The target was the bacterial flagellar protein FlgN, and the starting design was a 69-residue minibinder with two helices.

Target sequence: MKSVRGEFVRKLGCLRLELQHLEESLRTNNLSGIEDQSRSIQDLLLDLVKQQRKLTRAEQLSLRPRFASLREDALHSLEVARRILDDSLEAMLVLVKSVQETSGYGRDAQGTSIMVDRKA

Starting sequence: MPSPDDDFDREWDELRRDIDRVFRVADLYAKVNTWKGVARAAAELNGGDDPAEALLRFFEILRRLRREL

Here is the predicted structure of the unmutated complex.
Amino acid sequence: MKSVRGEFVRKLGCLRLELQHLEESLRTNNLSGIEDQSRSIQDLLLDLVKQQRKLTRAEQLSLRPRFASLREDALHSLEVARRILDDSLEAMLVLVKSVQETSGYGRDAQGTSIMVDRKA
Amino acid sequence: MPSPDDDFDREWDELRRDIDRVFRVADLYAKVNTWKGVARAAAELNGGDDPAEALLRFFEILRRLRREL
């Protein structure tokens, strides 16, 4: 039989691993991985909330350094996730602007404005 | 001196909030990378033209670009 604190610590370790996997999925554009890991993280958090209520106050105090460490990892993951999201949005806006310029040119292929093919 | 119980509860809430934000941002990225970002970008491309028309045109262009990659 495992102690409540021991089980809680193990699940915190699982949570950190899932955060690492989520970062990798973001970096590799693995959309199914993002979905799976986000769901796993949410399930782990819900379970940890339930187990946290079973901890004594002495056990809770002993876990504070682990919270600080995991929070540092979470904040790093958040910065990574935001950067990747922002880069994706910027890349899409660049593509959209390029399409807008080409569409104005391409739509005139029916004889409306062929002289804009120089795209100046 | 702050109570250790208050510090634990606060630190636990902060940790949960930050982790919750990580997967919310990741989920938004996935949605942006699939179709919501495409729809928003297409609407901006046409400057107020029919959003459905802009979305389809943008999506077709992305499909052509993907075939070449």

The binder's first helix lay along a largely hydrophobic, helical face of FlgN. Near its beginning, binder Phe8, Trp12 and Leu15 gathered around target Phe67, while acidic side chains paired with target Arg57, Arg64 and Arg71. Farther along, binder Val22, Ala26 and Tyr29 met a leucine-rich stretch. All structures and binding effects described here were computed, not measured. Each step made swaps in the binder's parent sequence, the best design up to that point.

## Step 1: positions 40 and 65

Arginine 40 to isoleucine was combined with leucine 65 to glutamate; neither original residue had a stable target contact. Predicted affinity was essentially unchanged, and the parent stayed. Ile40 reached target Leu95 and Glu65 made no lasting contact, suggesting that both sites were peripheral.

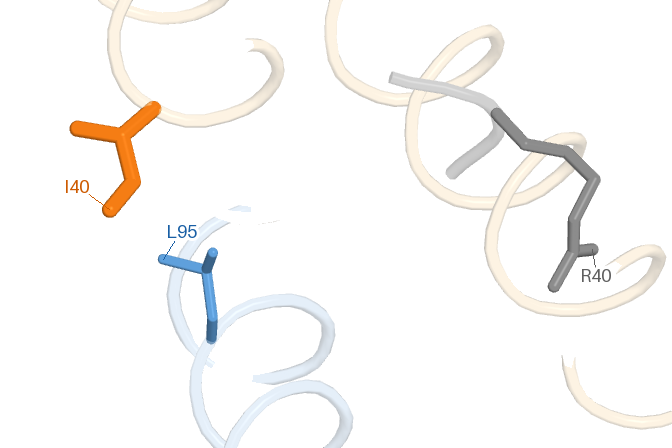
Arginine 40 to isoleucine near target Leu95, with the old side chain gray, the new one orange and the target blue. These views use one predicted model apiece and draw its polar contacts as dashes; the discussion ignores those that don't recur across predictions.

## Step 2: position 26

Alanine 26, nestled against target Leu22 and Leu26, was changed to methionine. Predicted affinity decreased sharply, and the swap was dropped. No reliable pose emerged, so the new contacts were unknown, but a site that fitted a methyl group probably lacked room for methionine.

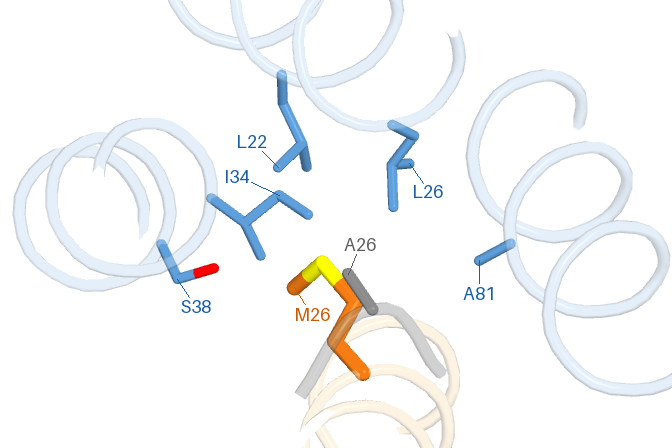
Alanine 26 to methionine among target Leu22, Leu26, Ile34, Ser38 and Ala81.

## Step 3: position 33

The swap of asparagine 33 to methionine replaced a residue that hydrogen-bonded to target Asn29 and touched target Leu31. With predicted affinity about level, the parent was retained. Methionine kept only the Leu31 contact, so the hydrogen bond appeared dispensable in this sequence.

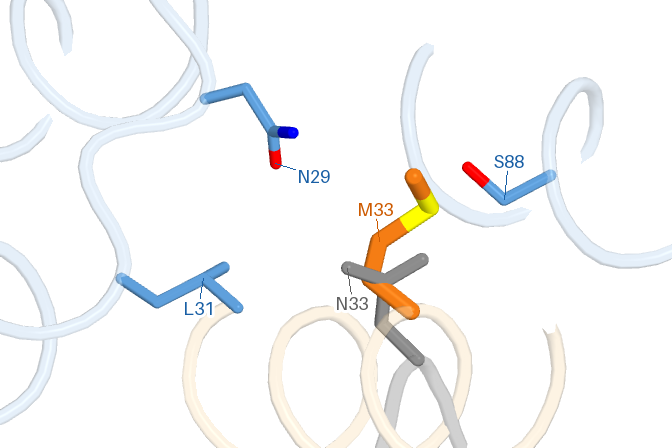
Asparagine 33 to methionine beside target Asn29, Leu31 and Ser88.

## Step 4: positions 14, 19, 23 and 59

The swaps were glutamate 14 to arginine, isoleucine 19 to valine, phenylalanine 23 to valine and phenylalanine 59 to tyrosine. Glu14 had formed a salt bridge with target Arg71. Ile19 had touched target Leu15, Leu19, Leu45 and Leu70, and Phe23 target Ser38, Ile41 and Gln42; Phe59 had no consistent partner.

Predicted affinity increased, and this design became the parent sequence. Tyr59, on the second helix, now lay against target Leu89, Met92 and Leu93. Val23 kept its predecessor's partners, Val19 retained target Leu19 and Leu45, and Arg14 put a like charge beside target Arg71. Engaging the second helix may have outweighed the lost salt bridge, although no swap was tested alone.

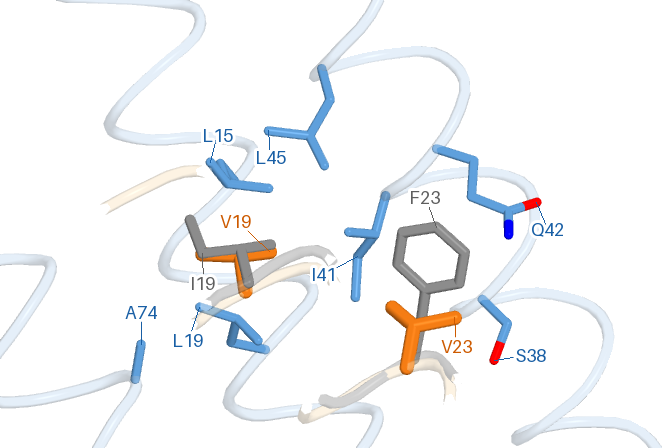
Isoleucine 19 to valine and phenylalanine 23 to valine, with target Leu19, Ser38, Ile41, Gln42 and Leu45.

## Step 5: positions 8, 33, 49 and 56

Phenylalanine 8 to alanine accompanied asparagine 33 to methionine, aspartate 49 to alanine and leucine 56 to isoleucine. On the target, Phe8 had contacted Gln52, Gln60 and Phe67; Asn33, Asn29 and Leu31; Asp49, Tyr105; and Leu56, Val96.

Predicted affinity held roughly steady, leaving the parent in place. Ala8 met target Leu61 instead, Met33 lost the hydrogen bond, Ala49 grazed target Ser103, and Ile56 added target Gln100 and Tyr105. Losses and gains may have cancelled.

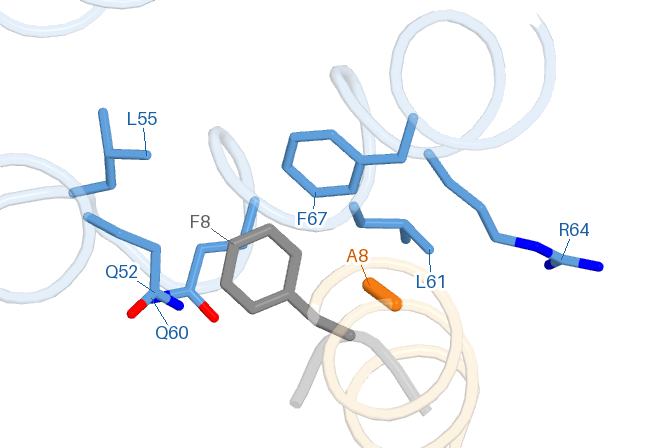
Phenylalanine 8 to alanine near target Gln52, Gln60, Leu61 and Phe67.

## Step 6: position 8

Phenylalanine 8 to tyrosine added a hydroxyl to the ring that touched target Gln52, Gln60 and Phe67. There was no clear change in predicted affinity, and the swap was not kept. Tyrosine preserved those contacts, hydrogen-bonded to target Gln52 and reached target Arg64. Together with the alanine variant, this suggested a tolerant site.

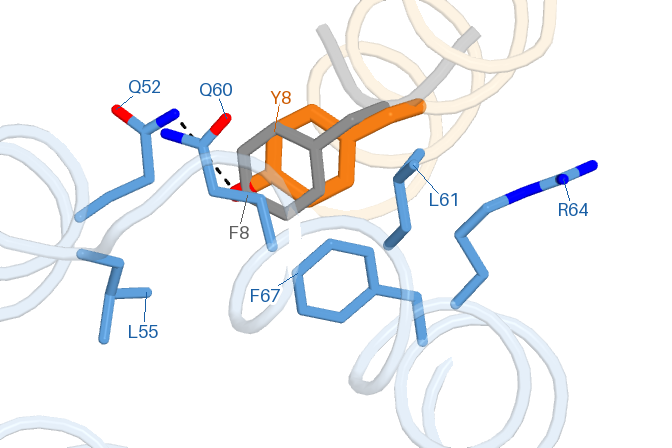
Phenylalanine 8 to tyrosine near target Gln52, Gln60, Arg64 and Phe67.

## Step 7: position 56

Leucine 56, which rested on target Val96, was changed to tryptophan. Predicted affinity stayed about the same, as did the parent. The indole spread over target Leu93, Val96 and Lys97 and hydrogen-bonded to Gln100, but binder Ala52 lost target Val99, possibly offsetting the gain.

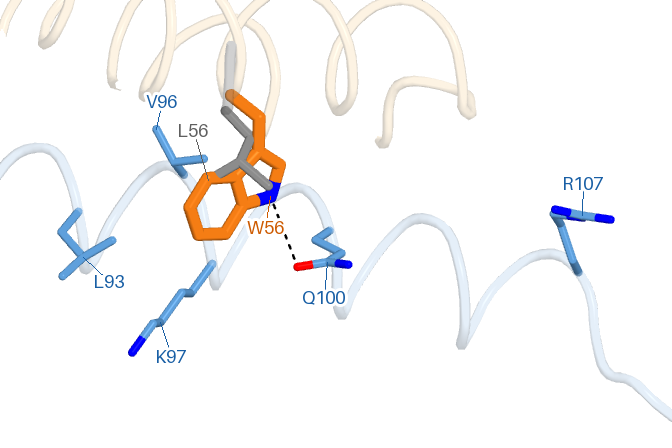
Leucine 56 to tryptophan with target Leu93, Val96, Lys97 and Gln100.

## Step 8: positions 22, 36, 40 and 62

This step joined valine 22 to isoleucine, lysine 36 to phenylalanine, arginine 40 to isoleucine and leucine 62 to tyrosine. Val22 had touched target Leu19, Ser77 and Leu78. Lys36 had hydrogen-bonded to target Ser88 and lain along Ala91, Met92 and Leu95, while Arg40 met target Leu95 and Leu62 target Met92.

The set made little difference to predicted affinity and was discarded. Ile22 added target Ala74 and Ile40 kept target Leu95, but Phe36 gave up the hydrogen bond and Tyr62 only brushed target Leu89. Opposing effects could have masked one another.

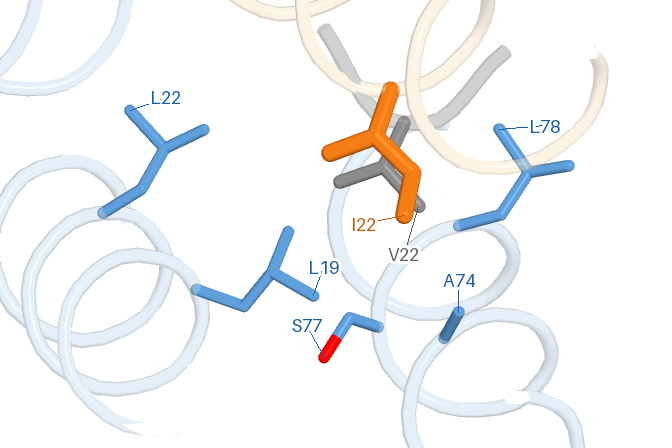
Valine 22 to isoleucine among target Leu19, Leu22, Ala74, Ser77 and Leu78.

## Step 9: positions 7 and 43

Aspartate 7 to proline was paired with alanine 43 to leucine. Asp7 had only skimmed target Arg64, and Ala43 had scarcely reached target Ser98, Val99 and Thr102. An increase in predicted affinity made this the new parent sequence. Leu43 settled against all those neighbours, plausibly filling a gap. Pro7 remained marginal but might have stabilized the start of the helix, and binder Asp6 gained a salt bridge to target Arg57. The contributions could not be separated.

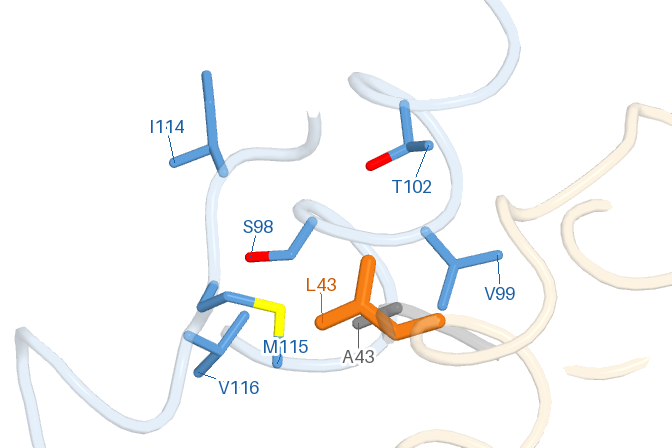
Alanine 43 to leucine against target Ser98, Val99 and Thr102.

## Step 10: position 22

Valine 22, in contact with target Leu19, Ser77 and Leu78, was changed to leucine. Predicted affinity increased, and the swap was carried forward. The new side chain exchanged target Leu19 for target Leu22 and kept the others. Elsewhere, binder Gly48 gained a backbone hydrogen bond to target Val99. Leucine branches farther from the backbone than valine or isoleucine and favors helices, which may have improved the fit.

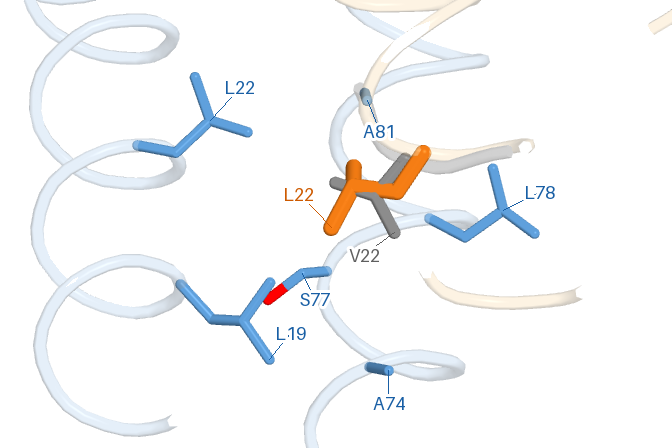
Valine 22 to leucine among target Leu19, Leu22, Ser77 and Leu78.

## Step 11: positions 14, 29, 33 and 55

The swaps were arginine 14 to tryptophan, tyrosine 29 to methionine, asparagine 33 to glutamine and leucine 55 to phenylalanine. Tyr29 had hydrogen-bonded to target Asn29 amid Leu26, Leu31, Ile34, Ile84, Leu85 and Ser88. Arg14 had touched target Arg71, Asn33 target Leu31, and Leu55 target Val96 and Val99.

A large decrease in predicted affinity ruled the set out. Trp14 and Phe55 kept the old partners and Gln33 hydrogen-bonded to target Ser88, but Met29 lost target Asn29, Leu31 and Ile34. Binder Asp27 and Lys36 also lost their hydrogen bonds. Removing the tyrosine was a plausible, unisolated cause.

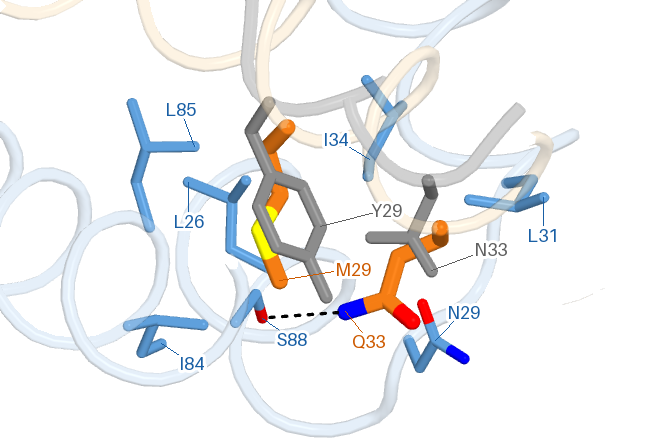
Tyrosine 29 to methionine and asparagine 33 to glutamine, with target Leu26, Asn29, Leu31, Ile34 and Ser88.

## Step 12: positions 18 and 28

Aspartate 18 to glutamate came with leucine 28 to phenylalanine. Asp18 had formed a salt bridge with target Arg71 and touched Leu75; Leu28 had leaned on target Leu85. Predicted affinity decreased markedly, so the parent stood. Both replacements kept their neighbours, but the salt bridge vanished, and binder Val25 and Val32 lost contacts. Either the longer acid or the bulkier ring could have disturbed the fit.

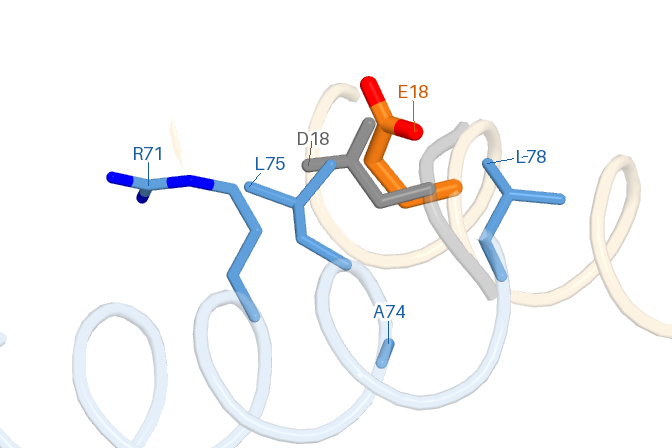
Aspartate 18 to glutamate near target Arg71, Ala74, Leu75 and Leu78.

## Step 13: position 33

Asparagine 33 to methionine was tried in the current parent, where the asparagine touched only target Leu31. Predicted affinity decreased steeply, and the swap was rejected. Methionine kept that contact, while binder Lys36 lost target Ser88 and Met92. The local contacts did not explain the contrast with steps 3 and 5; the effect apparently depended on the surrounding sequence.

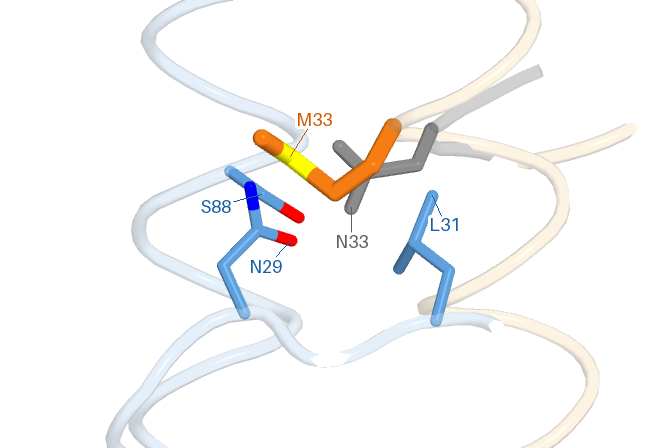
Asparagine 33 to methionine with target Asn29, Leu31 and Ser88.

## Step 14: positions 15, 32, 40 and 43

Leucine 15 to isoleucine was combined with valine 32 to phenylalanine, arginine 40 to isoleucine and leucine 43 to tryptophan. Leu15 had contacted target Phe67, Leu70 and Arg71, and Val32 target Leu85, Ser88, Leu89 and Met92. Arg40 had grazed target Leu95, and Leu43 had covered target Ser98, Val99 and Thr102.

The design was set aside after a large decrease in predicted affinity. Ile15 kept its partners, Phe32 lost target Leu85, and neither Ile40 nor Trp43 held a stable contact. The aromatics may have been too large for their sites, though neither was tested separately.

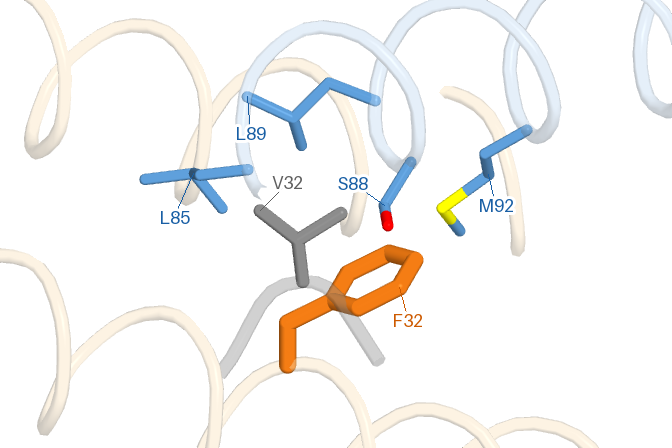
Valine 32 to phenylalanine against target Leu85, Ser88, Leu89 and Met92.

## Step 15: positions 48 and 56

Glycine 48 to proline accompanied leucine 56 to isoleucine. Gly48, in the loop between the helices, had made a backbone hydrogen bond with target Val99, and Leu56 had touched target Val96. Predicted affinity decreased, and neither swap was kept. Ile56 added target Gln100, but Pro48 lost hold of the target. Proline lacks an amide hydrogen and restricts the backbone, making it the likelier cause, especially as Ile56 had appeared in the neutral step 5.

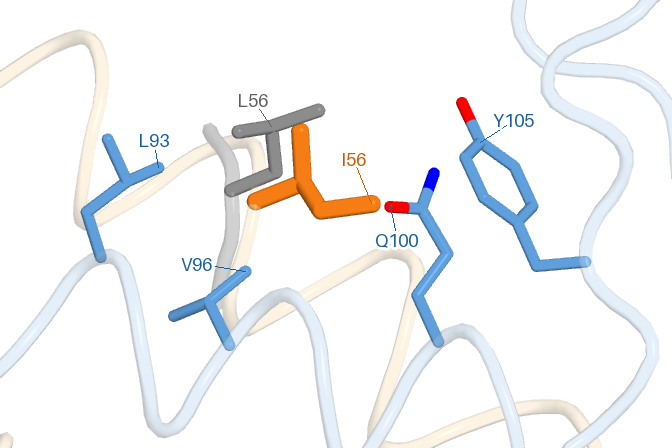
Leucine 56 to isoleucine near target Leu93, Val96, Gln100 and Tyr105.

## Step 16: positions 11 and 28

Glutamate 11 to methionine was paired with leucine 28 to glutamate. Glu11 had formed a salt bridge with target Arg64, and Leu28 had touched target Leu85. Predicted affinity showed a large decrease, and the parent was retained. Met11 lay against target Arg64 and Phe67 without the charge pairing, while Glu28 had no stable partner. That salt bridge had also disappeared in step 5 without net cost, so placing a charge beside target Leu85 may have mattered more.

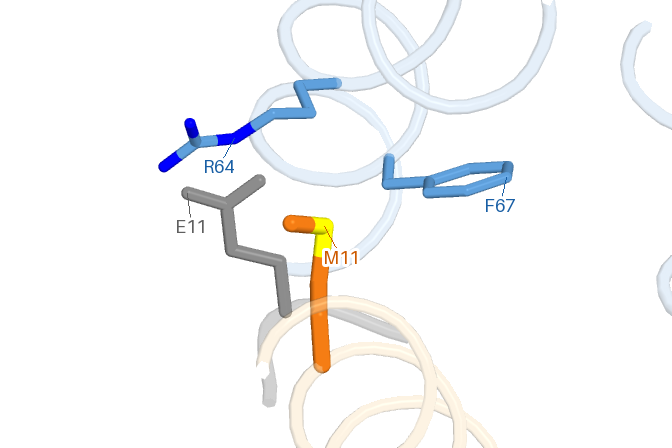
Glutamate 11 to methionine beside target Arg64 and Phe67.

## The final design and the target's preferences

The best design was the one from step 10, carrying Pro7, Arg14, Val19, Leu22, Val23, Leu43 and Tyr59. Its predicted affinity was far higher than that of the start, and its interface was modelled with confidence.

Final sequence: MPSPDDPFDREWDRLRRDVDRLVRVADLYAKVNTWKGVARAALELNGGDDPAEALLRFYEILRRLRREL

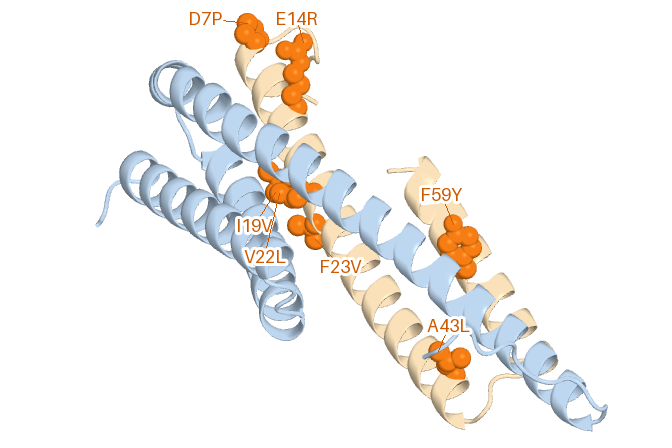
The final complex, with the target pale blue, the binder pale orange and side chains that differ from the start as orange spheres.

The predictions favored a closely fitted hydrophobic face on the binder's first helix: Trp12 and Leu15 around target Phe67, leucine at 22, a small residue at 26, and Tyr29 bridging nonpolar neighbours and target Asn29. The best design also had moderate aliphatic side chains at binder positions 19, 23, 28, 32 and 43, and Tyr59 against target Leu89, Met92 and Leu93, although these were varied only in combinations. Its polar anchors included binder Asp18 with target Arg71, Lys36 with target Ser88, and the Gly48 backbone with target Val99.

Extra contacts at binder positions 8 and 56 brought no predicted gain. The predictions argued against methionine at 26 and, in the final sequence, at 33. Less directly, they disfavored aromatics at 28, 32 and 43, a charge at 28, proline at 48, and replacing Asp18 or Tyr29.